Antibody substitutions against a cytoplasmic protein from Enterobacterales

Target, possibly one domain of the full protein: MTTHNTVPEYYNLESVYDERINPLMQQIIAICREHYMPMVASFAYENCEEKGHCYCTTALTFEGRHIKEFAEATSVIRGDPLFSAFTVMAGVKGQ

Starting antibody Fv: VH: EVQLQQSGAELVRPGASVKLSCTASGFDITYFEMHWVKQRPEQGLEWIGRINPGRGSARYAPKFQDKATITADTSSNTAYLQLSSLTSEDTAVYYCTRLDYYDADYDDYWGQGTTLTVSS VL: DIQMTQTTSSLSASLGDRVTISCRASQDIYSVLNWYQQKPDGTVKLLIYYAKMLQSGVPSRFSGSGSGTDYSLTISNLEQEDIATYFCQQTLRFPFTFGGGTKLEIK

This is the structural model for those sequences.
């Protein structure tokens, strides 16, 4: 008989993101920036009954290396009415 | 253009509380972390904490956990730093910043600073 | 907490000199380190991010180096406008701590 473990639908993993994921992401971003490698990553670090999902979404793009699918994926994620303060910037610095 | 406009200088009594403000223009603070930094003469820069205004979650350096409260009002695009039980050790210049440490092209934006003087 | 140490609190140098300011972290910060310049009027400006990346608009006489726990800011061909206090900051883990600062003076 196979046992099955069900994870809770609602959760808050912001501390796990801040303490364990973010340091790794900083290193990934540094490598991708050095080599001009476009990327997108998104982490659903919280699901709250009142506010829904929170995402931390990081995208990196470069002039001449824009990836349409990365922009579209980011736009789909931002369609959620609640999202992280770490929301993706379109890769042009100096707003 | 991005700007952070801080409230004016404050002169307050020991034991009182004060609430400093930082109003952003050129971006929506809902989608960015807002940070606060303290600078006393001879002490350099100290990171106080940050807030994620979209969630209202704040994080503090340990030495400020019983001193500082960071809040934000996304409707007015303003972050706040409240300091309680003021002593002479709280006399300092306080900066708000938007520190984009999670961005591939680091940008930071600093407010002009607010001078707080705690004097009897 | 990650402690950032700048053992030299002040440094005197002559115009045209090459100066190096050191910063040490209490643990590996994987080059996730900023260098700031604070002018005497209190203005703070980012010079270097990710330990070695020159911020847009910063003169090329500024450079950053290091890895692991040991980092340096080098100013070549020192100019009068470089009179300032220089701070390092790690942004790897909360709290985002600063070094104690190194005040640069022209003799």
């Amino acid at each position: 008989m196979t046992t099955h473990n069900t994870v809770p639908e609602y959760y808050n993993l912001e501390s796990v993101y801040d303490e364990r994921i973010n340091p790794l992401m900083q290193q990934i971003i540094a490598i991708c920036r050095e080599h001009y490698m476009p990327m997108v990553a998104s982490f659903a670090y919280e699901n709250c009954e009142e506010k829904g999902h929170c995402y931390c979404t990081t995208a990196l793009t470069f002039e001449g290396r824009h990836i349409k699918e990365f922009a579209e994926a980011t736009s789909v994620i931002r369609g959620d009415p609640l999202f992280s303060a770490f929301t993706v910037m379109a890769g042009v610095k100096g707003q | 253009e991005v700007q952070l406009q801080q409230s004016g200088a404050e002169l307050v009594r020991p034991g009182a509380s004060v609430k400093l403000s930082c109003t952003a223009s050129g971006f929506d603070i809902t989608y960015f972390e807002m940070h606060w930094v303290k600078q006393r003469p001879e002490q350099g820069l100290e990171w106080i904490g940050r807030i994620n205004p979209g969630r209202g979650s704040a994080r503090y350096a340990p030495k400020f956990q019983d001193k500082a409260t960071i809040t934000a009002d996304t409707s007015s695009n303003t972050a706040y730093l409240q300091l309680s039980s003021l002593t002479s050790e709280d006399t300092a210049v306080y900066y708000c910043t938007r520190l984009d440490y999670y961005d591939a092209d680091y940008d930071d934006y600093w407010g002009q600073g607010t001078t707080l003087t705690v004097s009897s | 907490d990650i402690q950032m140490t700048q053992t030299t609190s002040s440094l005197s140098a002559s115009l045209g000199d090459r100066v190096t300011i050191s910063c040490r972290a209490s643990q590996d910060i994987y080059s996730v380190l900023n260098w700031y310049q604070q002018k005497p009027d209190g203005t703070v400006k980012l010079l270097i991010y990710y330990a070695k990346m020159l911020q847009s608009g910063v003169p090329s006489r500024f450079s950053g180096s290091g890895s692991g726990t040991d980092y340096s800011l080098t100013i070549s061909n020192l100019e009068q406008e470089d009179i300032a206090t220089y701070f390092c900051q790690q942004t790897l883990r909360f709290p985002f701590t600063f070094g104690g600062g190194t005040k640069l003076e022209i003799k």

The site under study spans two kinds of surface. Helices supply the acidic Glu14, Asp18 and Glu19, a mixed stretch from Asn22 to Glu34, and Thr74, Ile77 and Arg78, with Gly79 and Asp80 in the loop that follows. Strands supply Tyr45, Glu46, Lys51, Cys54 and Thr57 to Leu60.

Antibody residues are marked HC (heavy chain) or LC (light chain) and are numbered sequentially along each chain; unmarked residues belong to the target. All structures and outcomes here are computed, not measured, and real binding may differ. Each variant is compared with the working design, the best one so far. At first this is the starting Fv, which the prediction cannot place on the target with confidence.

1. With HC Ser57→Leu / LC Leu92→Phe, computed binding goes down. The substitutions replace a small hydroxyl side chain in CDR-H2 with a branched hydrocarbon and put an aromatic ring into CDR-L3. Neither design has a reliable placement, so contacts cannot explain the drop, and the pair is discarded.

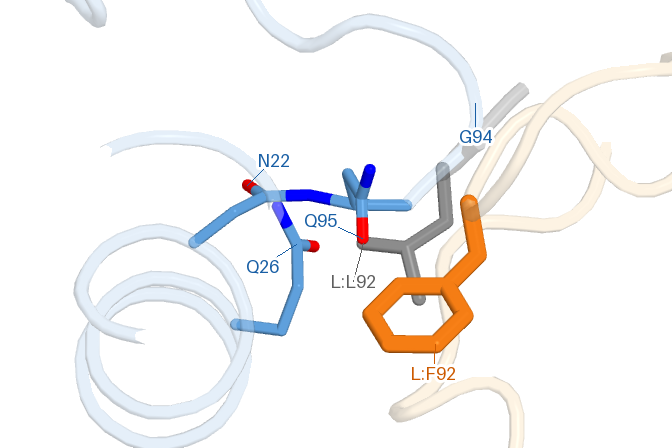
LC Leu92→Phe near target Asn22, Gln26, Gly94 and Gln95, with the old binder laid onto the new pose, the old side chain gray, the new one orange and target residues blue. The close-ups each come from a single predicted structure, whose polar contacts are dashed; the text follows the consensus of the predictions, so the two can differ.

2. HC Arg55→Ser / HC Tyr109→Phe leaves the predicted ranking about level. CDR-H2 loses a long, positive side chain and CDR-H3 loses a hydroxyl group. The pose stays uncertain, so the tie says little about either position. The starting Fv remains the working design.

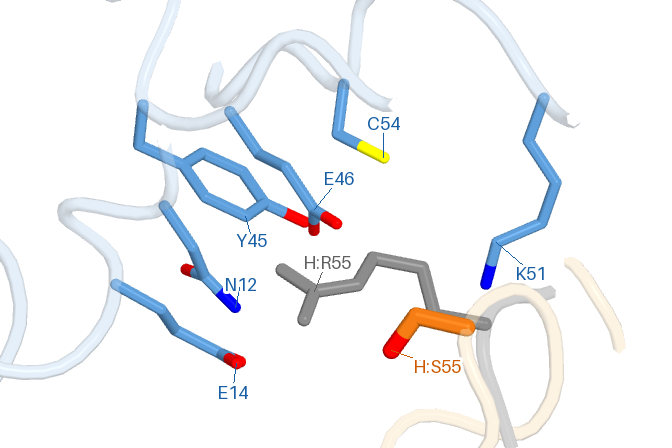
HC Arg55→Ser with target Glu14, Tyr45, Glu46, Lys51 and Cys54.

3. HC Arg55→Ile / HC Ala104→Ile comes out behind in the prediction. Isoleucine adds hydrophobic surface to both CDR-H2 and CDR-H3, but such surface generally helps only when it has a matching patch to bury against. No dependable pose emerges to show one, and neither substitution is kept.

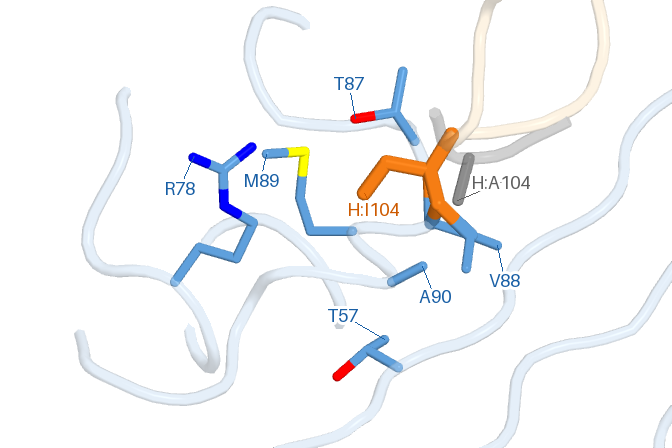
HC Ala104→Ile with target Thr57, Arg78 and Thr87 to Ala90, the old binder laid onto the new pose.

4. The modelled interaction gets weaker with HC Asp105→Leu / LC Leu92→Lys. Removing an acid from CDR-H3 and adding a base to CDR-L3 makes the Fv more positive. That shift in charge does not settle it on the target, and the pair is set aside.

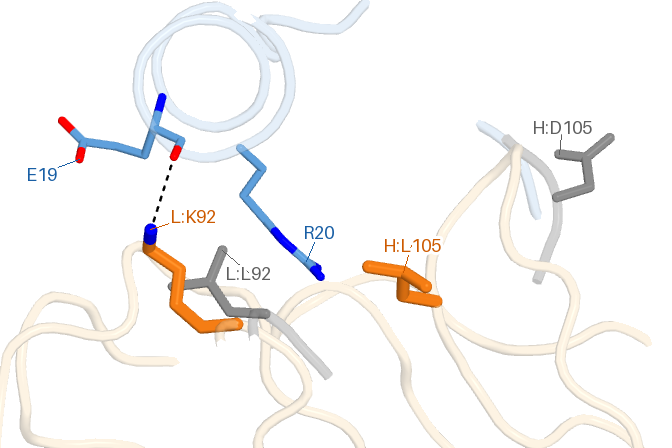
HC Asp105→Leu / LC Leu92→Lys with target Glu19 and Arg20, the old binder laid onto the new pose.

5. HC Asn52→Leu / HC Asp105→Glu ranks lower in the prediction and is dropped. The first substitution removes a hydrogen-bonding amide from CDR-H2, while the second keeps the CDR-H3 charge and lengthens its reach by one carbon. With the placement still unresolved, the loss cannot be traced to either.

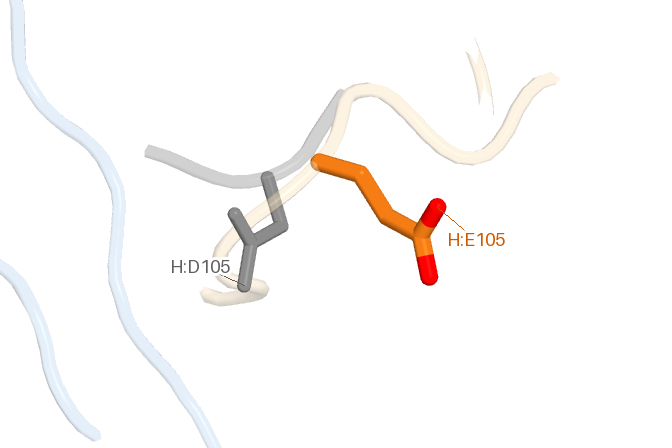
HC Asp105→Glu, with the old binder laid onto the new pose and no target residue close enough to draw.

6. For HC Gly26→Ile / HC Tyr101→Phe, computed binding falls. Glycine allows backbone angles that a branched residue resists, so the CDR-H1 substitution might disturb its loop; the CDR-H3 substitution only removes a hydroxyl. No trustworthy pose is available to check this, and the working design is unchanged.

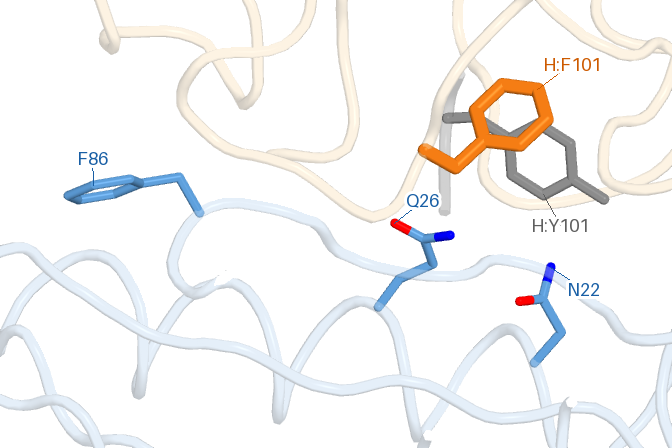
HC Tyr101→Phe with target Asn22, Gln26 and Phe86.

7. HC Asn52→Glu / LC Arg93→Ile weakens the modelled interaction. An acid enters CDR-H2 and a base leaves CDR-L3, making the Fv more negative. That could be a poor match for the acidic parts of the site, though without a settled pose this is only an inference. Both substitutions are rejected.

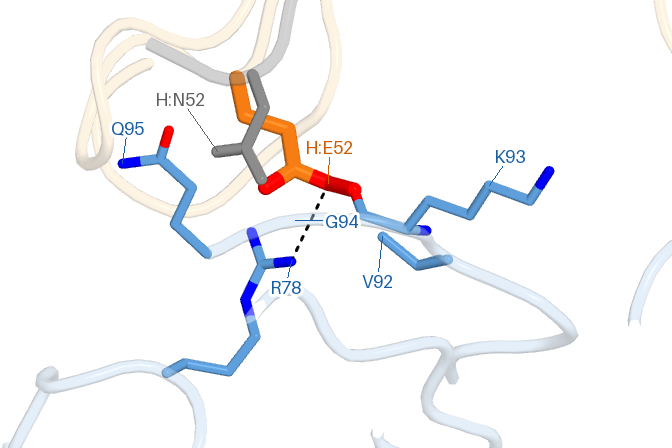
HC Asn52→Glu with target Arg78 and Val92 to Gln95, the old binder laid onto the new pose.

8. The variant HC Tyr102→Val / HC Asp105→Gly falls behind in the prediction. CDR-H3 gives up a broad aromatic ring and a carboxylate, and the glycine probably makes the loop more flexible. There are no reliable contacts to compare, and the variant is not carried forward.

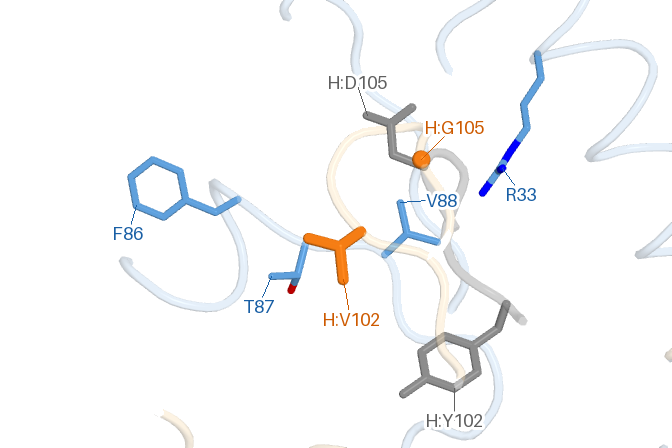
HC Tyr102→Val / HC Asp105→Gly with target Arg33, Phe86, Thr87 and Val88, the old binder laid onto the new pose.

9. Computed binding goes down with HC Tyr106→Asn / LC Phe94→Leu. CDR-H3 and CDR-L3 each exchange an aromatic ring for something smaller. Such rings can support neighbouring loops as well as touch an antigen, and the uncertain pose does not reveal whether either role matters here. Both rings stay.

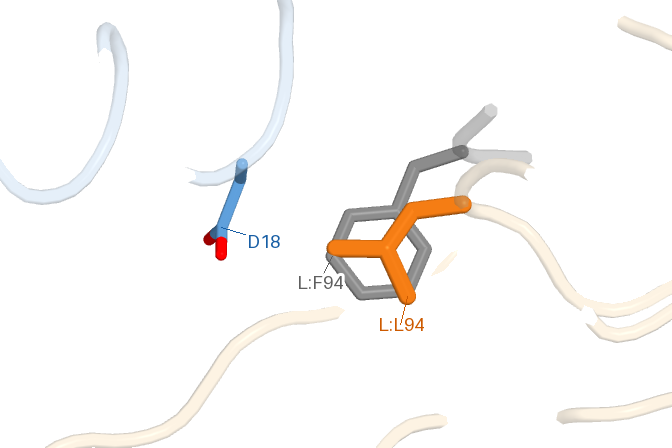
LC Phe94→Leu beside target Asp18.

10. HC Asp105→Tyr / LC Tyr30→Gln also ranks lower in the prediction. CDR-H3 gains a ring and CDR-L1 loses one, again with no firm placement. Leucine, glutamate, glycine and tyrosine have now each replaced HC Asp105 in a losing variant. This hints that aspartate suits the position, but each came with a second substitution. The starting Fv is still the working design.

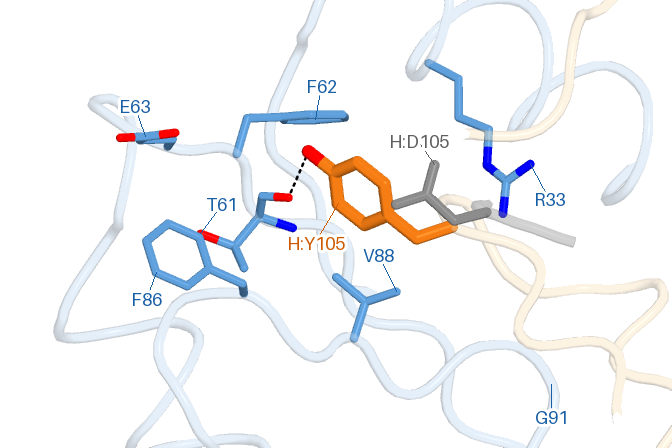
HC Asp105→Tyr with target Arg33, Thr61, Phe62, Glu63 and Phe86.

11. With HC Asn52→Lys / HC Arg55→His, computed binding goes up sharply, and the pair enters the working design. The Fv now takes a defined position, with CDR-H2 against the target. HC Lys52 forms a salt bridge with Glu14, while HC His55 hydrogen-bonds to Glu46 and lies against both Glu46 and Cys54.

A positive side chain facing Glu14 offers something that asparagine, leucine and glutamate at HC 52 cannot. At HC 55, histidine combines a compact, flat ring with hydrogen-bonding nitrogens, a combination absent from arginine, serine and isoleucine. Both are plausible reasons for the gain, and neither substitution is tested alone.

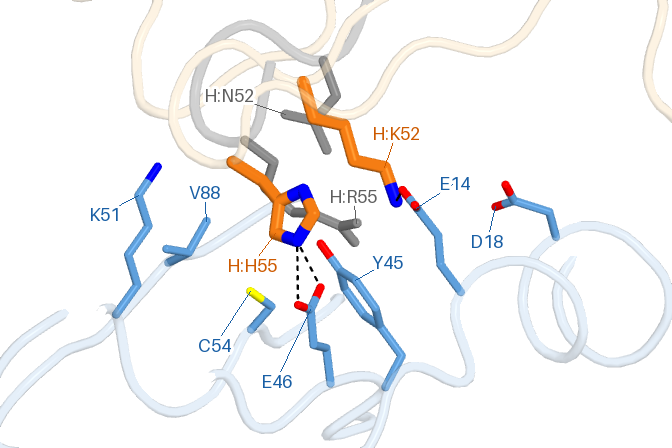
HC Asn52→Lys / HC Arg55→His with target Glu14, Asp18, Tyr45, Glu46, Lys51 and Cys54.

12. HC Tyr31→Asn / HC Asp103→Gln comes out ahead in the prediction and becomes the working design. In CDR-H1, the tyrosine only grazes Val92, and the asparagine has no consistent contact. In CDR-H3, the aspartate rests against Lys93, whereas the glutamine brushes Arg33, Thr57 and Met89. Nearby, HC Tyr102 gains a contact with Cys56.

The substituted residues themselves touch too little to explain the improvement. One possibility is that a neutral side chain at HC 103 lets CDR-H3 sit more favorably against the strand.

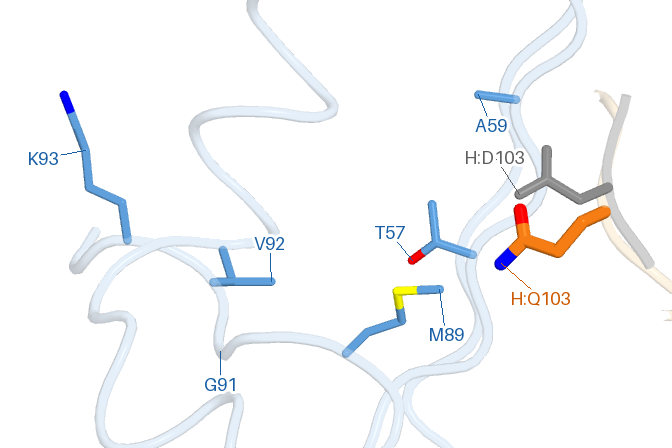
HC Asp103→Gln with target Thr57, Ala59, Met89, Val92 and Lys93.

13. The modelled interaction gets much weaker with HC His55→Lys / LC Leu92→Val. The histidine hydrogen-bonds to Glu46, nestles against Glu46 and Cys54, and makes a backbone hydrogen bond with Lys51. The lysine forms a salt bridge with Glu46 and leans on Glu14 and Tyr45, but leaves Cys54, and the backbone bond with Lys51 passes to HC Gly54. In CDR-L3, leucine and valine both touch Pro23. Elsewhere, LC Tyr49 loses its contact with Arg33.

A new salt bridge therefore does not guarantee a better prediction. The fit of the ring at HC 55 may matter more than a full positive charge, which would agree with the poorly placed starting Fv having arginine there. The shorter LC side chain could share the blame, and neither substitution is kept.

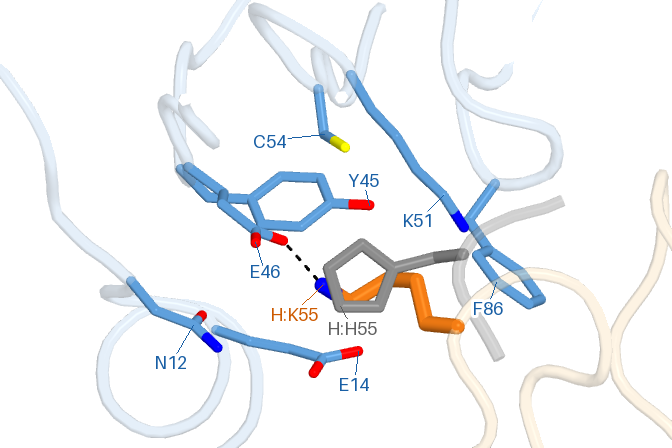
HC His55→Lys with target Glu14, Tyr45, Glu46, Lys51 and Cys54.

14. HC Asn31→Arg / HC Tyr101→Pro ranks higher in the prediction, and both substitutions are carried forward. Where the asparagine has no lasting partner, HC Arg31 forms a salt bridge with Asp80, lies along Arg78 and hydrogen-bonds to its backbone. This brings two positive charges close together, a cost that the nearby Asp80 may offset. In CDR-H3, HC Tyr101 has a backbone hydrogen bond with Gln26; the proline lacks it and only skims Thr57 and Thr58.

The pose also shifts. HC Tyr102 leaves Cys56 and settles against Thr57, Thr74 and Arg78, while HC Ala104 loses a backbone hydrogen bond with Arg33 and its contact with Leu60. Arginine has the length and charge to engage Asp80, unlike tyrosine or asparagine. Proline may instead act by restricting the loop's shape, which the earlier phenylalanine would not do. Their shares of the gain cannot be separated.

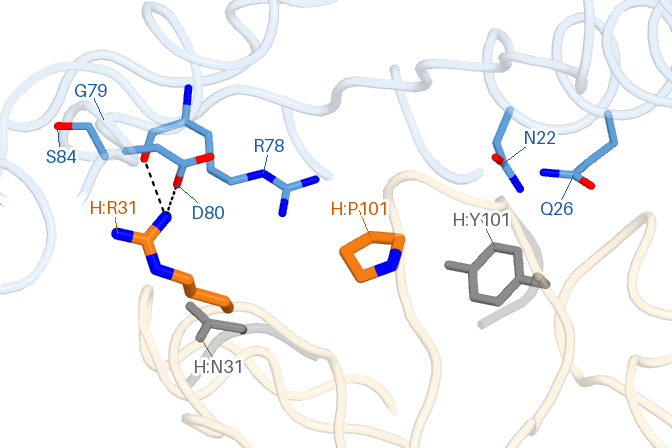
HC Asn31→Arg / HC Tyr101→Pro with target Asn22, Gln26, Arg78, Gly79 and Asp80.

15. With HC Ser57→Lys / LC Thr91→Ser, computed binding goes down steeply. The CDR-H2 serine hydrogen-bonds to Glu14, but the lysine makes only glancing contact with Asn12, Glu14 and Glu46. In CDR-L3, threonine and serine each just reach Gln26. HC Lys52 gains a hydrogen bond to Tyr45, and HC Gln103 loses one to Arg33.

Glu14 already has positive partners, so a short hydroxyl side chain may serve it better than another long cation. That reading fits the loss with leucine at HC 57 too, although both variants include an LC substitution. The working design stays as it is.

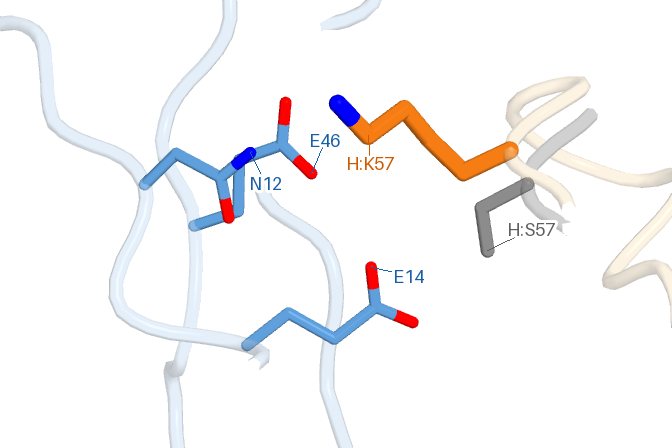
HC Ser57→Lys with target Asn12, Glu14 and Glu46.

The best design overall is variant 14, which ranks far above the starting Fv in the prediction, with an interface modelled at moderate confidence. Relative to the start it carries HC Tyr31→Arg / HC Asn52→Lys / HC Arg55→His / HC Tyr101→Pro / HC Asp103→Gln, and its LC is unchanged.

Final sequence: VH: EVQLQQSGAELVRPGASVKLSCTASGFDITRFEMHWVKQRPEQGLEWIGRIKPGHGSARYAPKFQDKATITADTSSNTAYLQLSSLTSEDTAVYYCTRLDPYQADYDDYWGQGTTLTVSS VL: DIQMTQTTSSLSASLGDRVTISCRASQDIYSVLNWYQQKPDGTVKLLIYYAKMLQSGVPSRFSGSGSGTDYSLTISNLEQEDIATYFCQQTLRFPFTFGGGTKLEIK

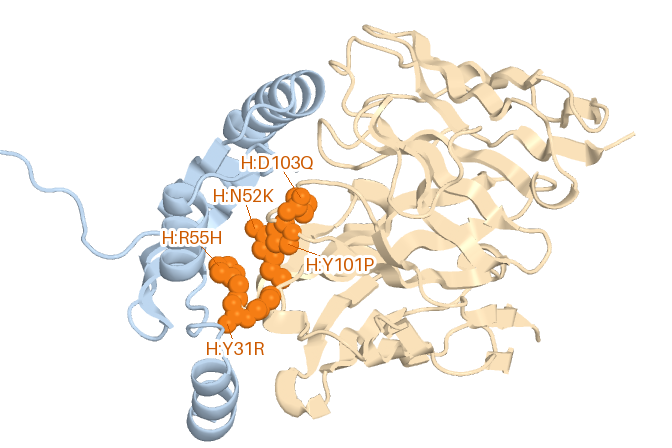
The whole final complex, with the target pale blue, the binder pale orange and the side chains that differ from the start as orange spheres.

Against this target, the predictions favor well-placed positive charges facing the acidic helix. HC Arg50 pairs with Glu14 and Asp18, HC Lys52 with Glu14, and HC Arg59 with Asp18 and Glu19, while the small HC Ser57 adds a hydrogen bond to Glu14. Beside them, HC 55 appears to need a compact polar ring that can bond to Glu46 and sit against Tyr45 and Cys54. A long, basic side chain at HC 31 reaches Asp80.

In CDR-H3, the favored arrangement has proline at HC 101 and an aromatic HC Tyr102 against Thr57, Thr74 and Arg78, its backbone bonded to that of Ala59. HC Gln103 hydrogen-bonds to Arg33, the small HC Ala104 touches Ile29, and HC Asp105 bonds to Gln26. The LC covers the same helix mostly with aromatic and hydrophobic side chains: LC Tyr50 bonds to Gln26 and lies over Ile29, Ala30 and Arg33, LC Tyr49 and LC Met53 flank Arg33, LC Tyr30 meets Gln27, and LC Leu92 meets Pro23. At the edges, LC Lys52 pairs with Glu34 and LC Phe94 rests on Asp18. Many of these positions are never varied, so their roles rest on the modelled structure alone.

With the caution that every substitution is tested in a pair, the predictions argue against lysine at HC 55 or HC 57, acidic or hydrophobic residues at HC 52, and replacing HC Asp105 or the ring of HC Tyr102. They favor positive charge where it reaches a target carboxylate without displacing a side chain that already fits.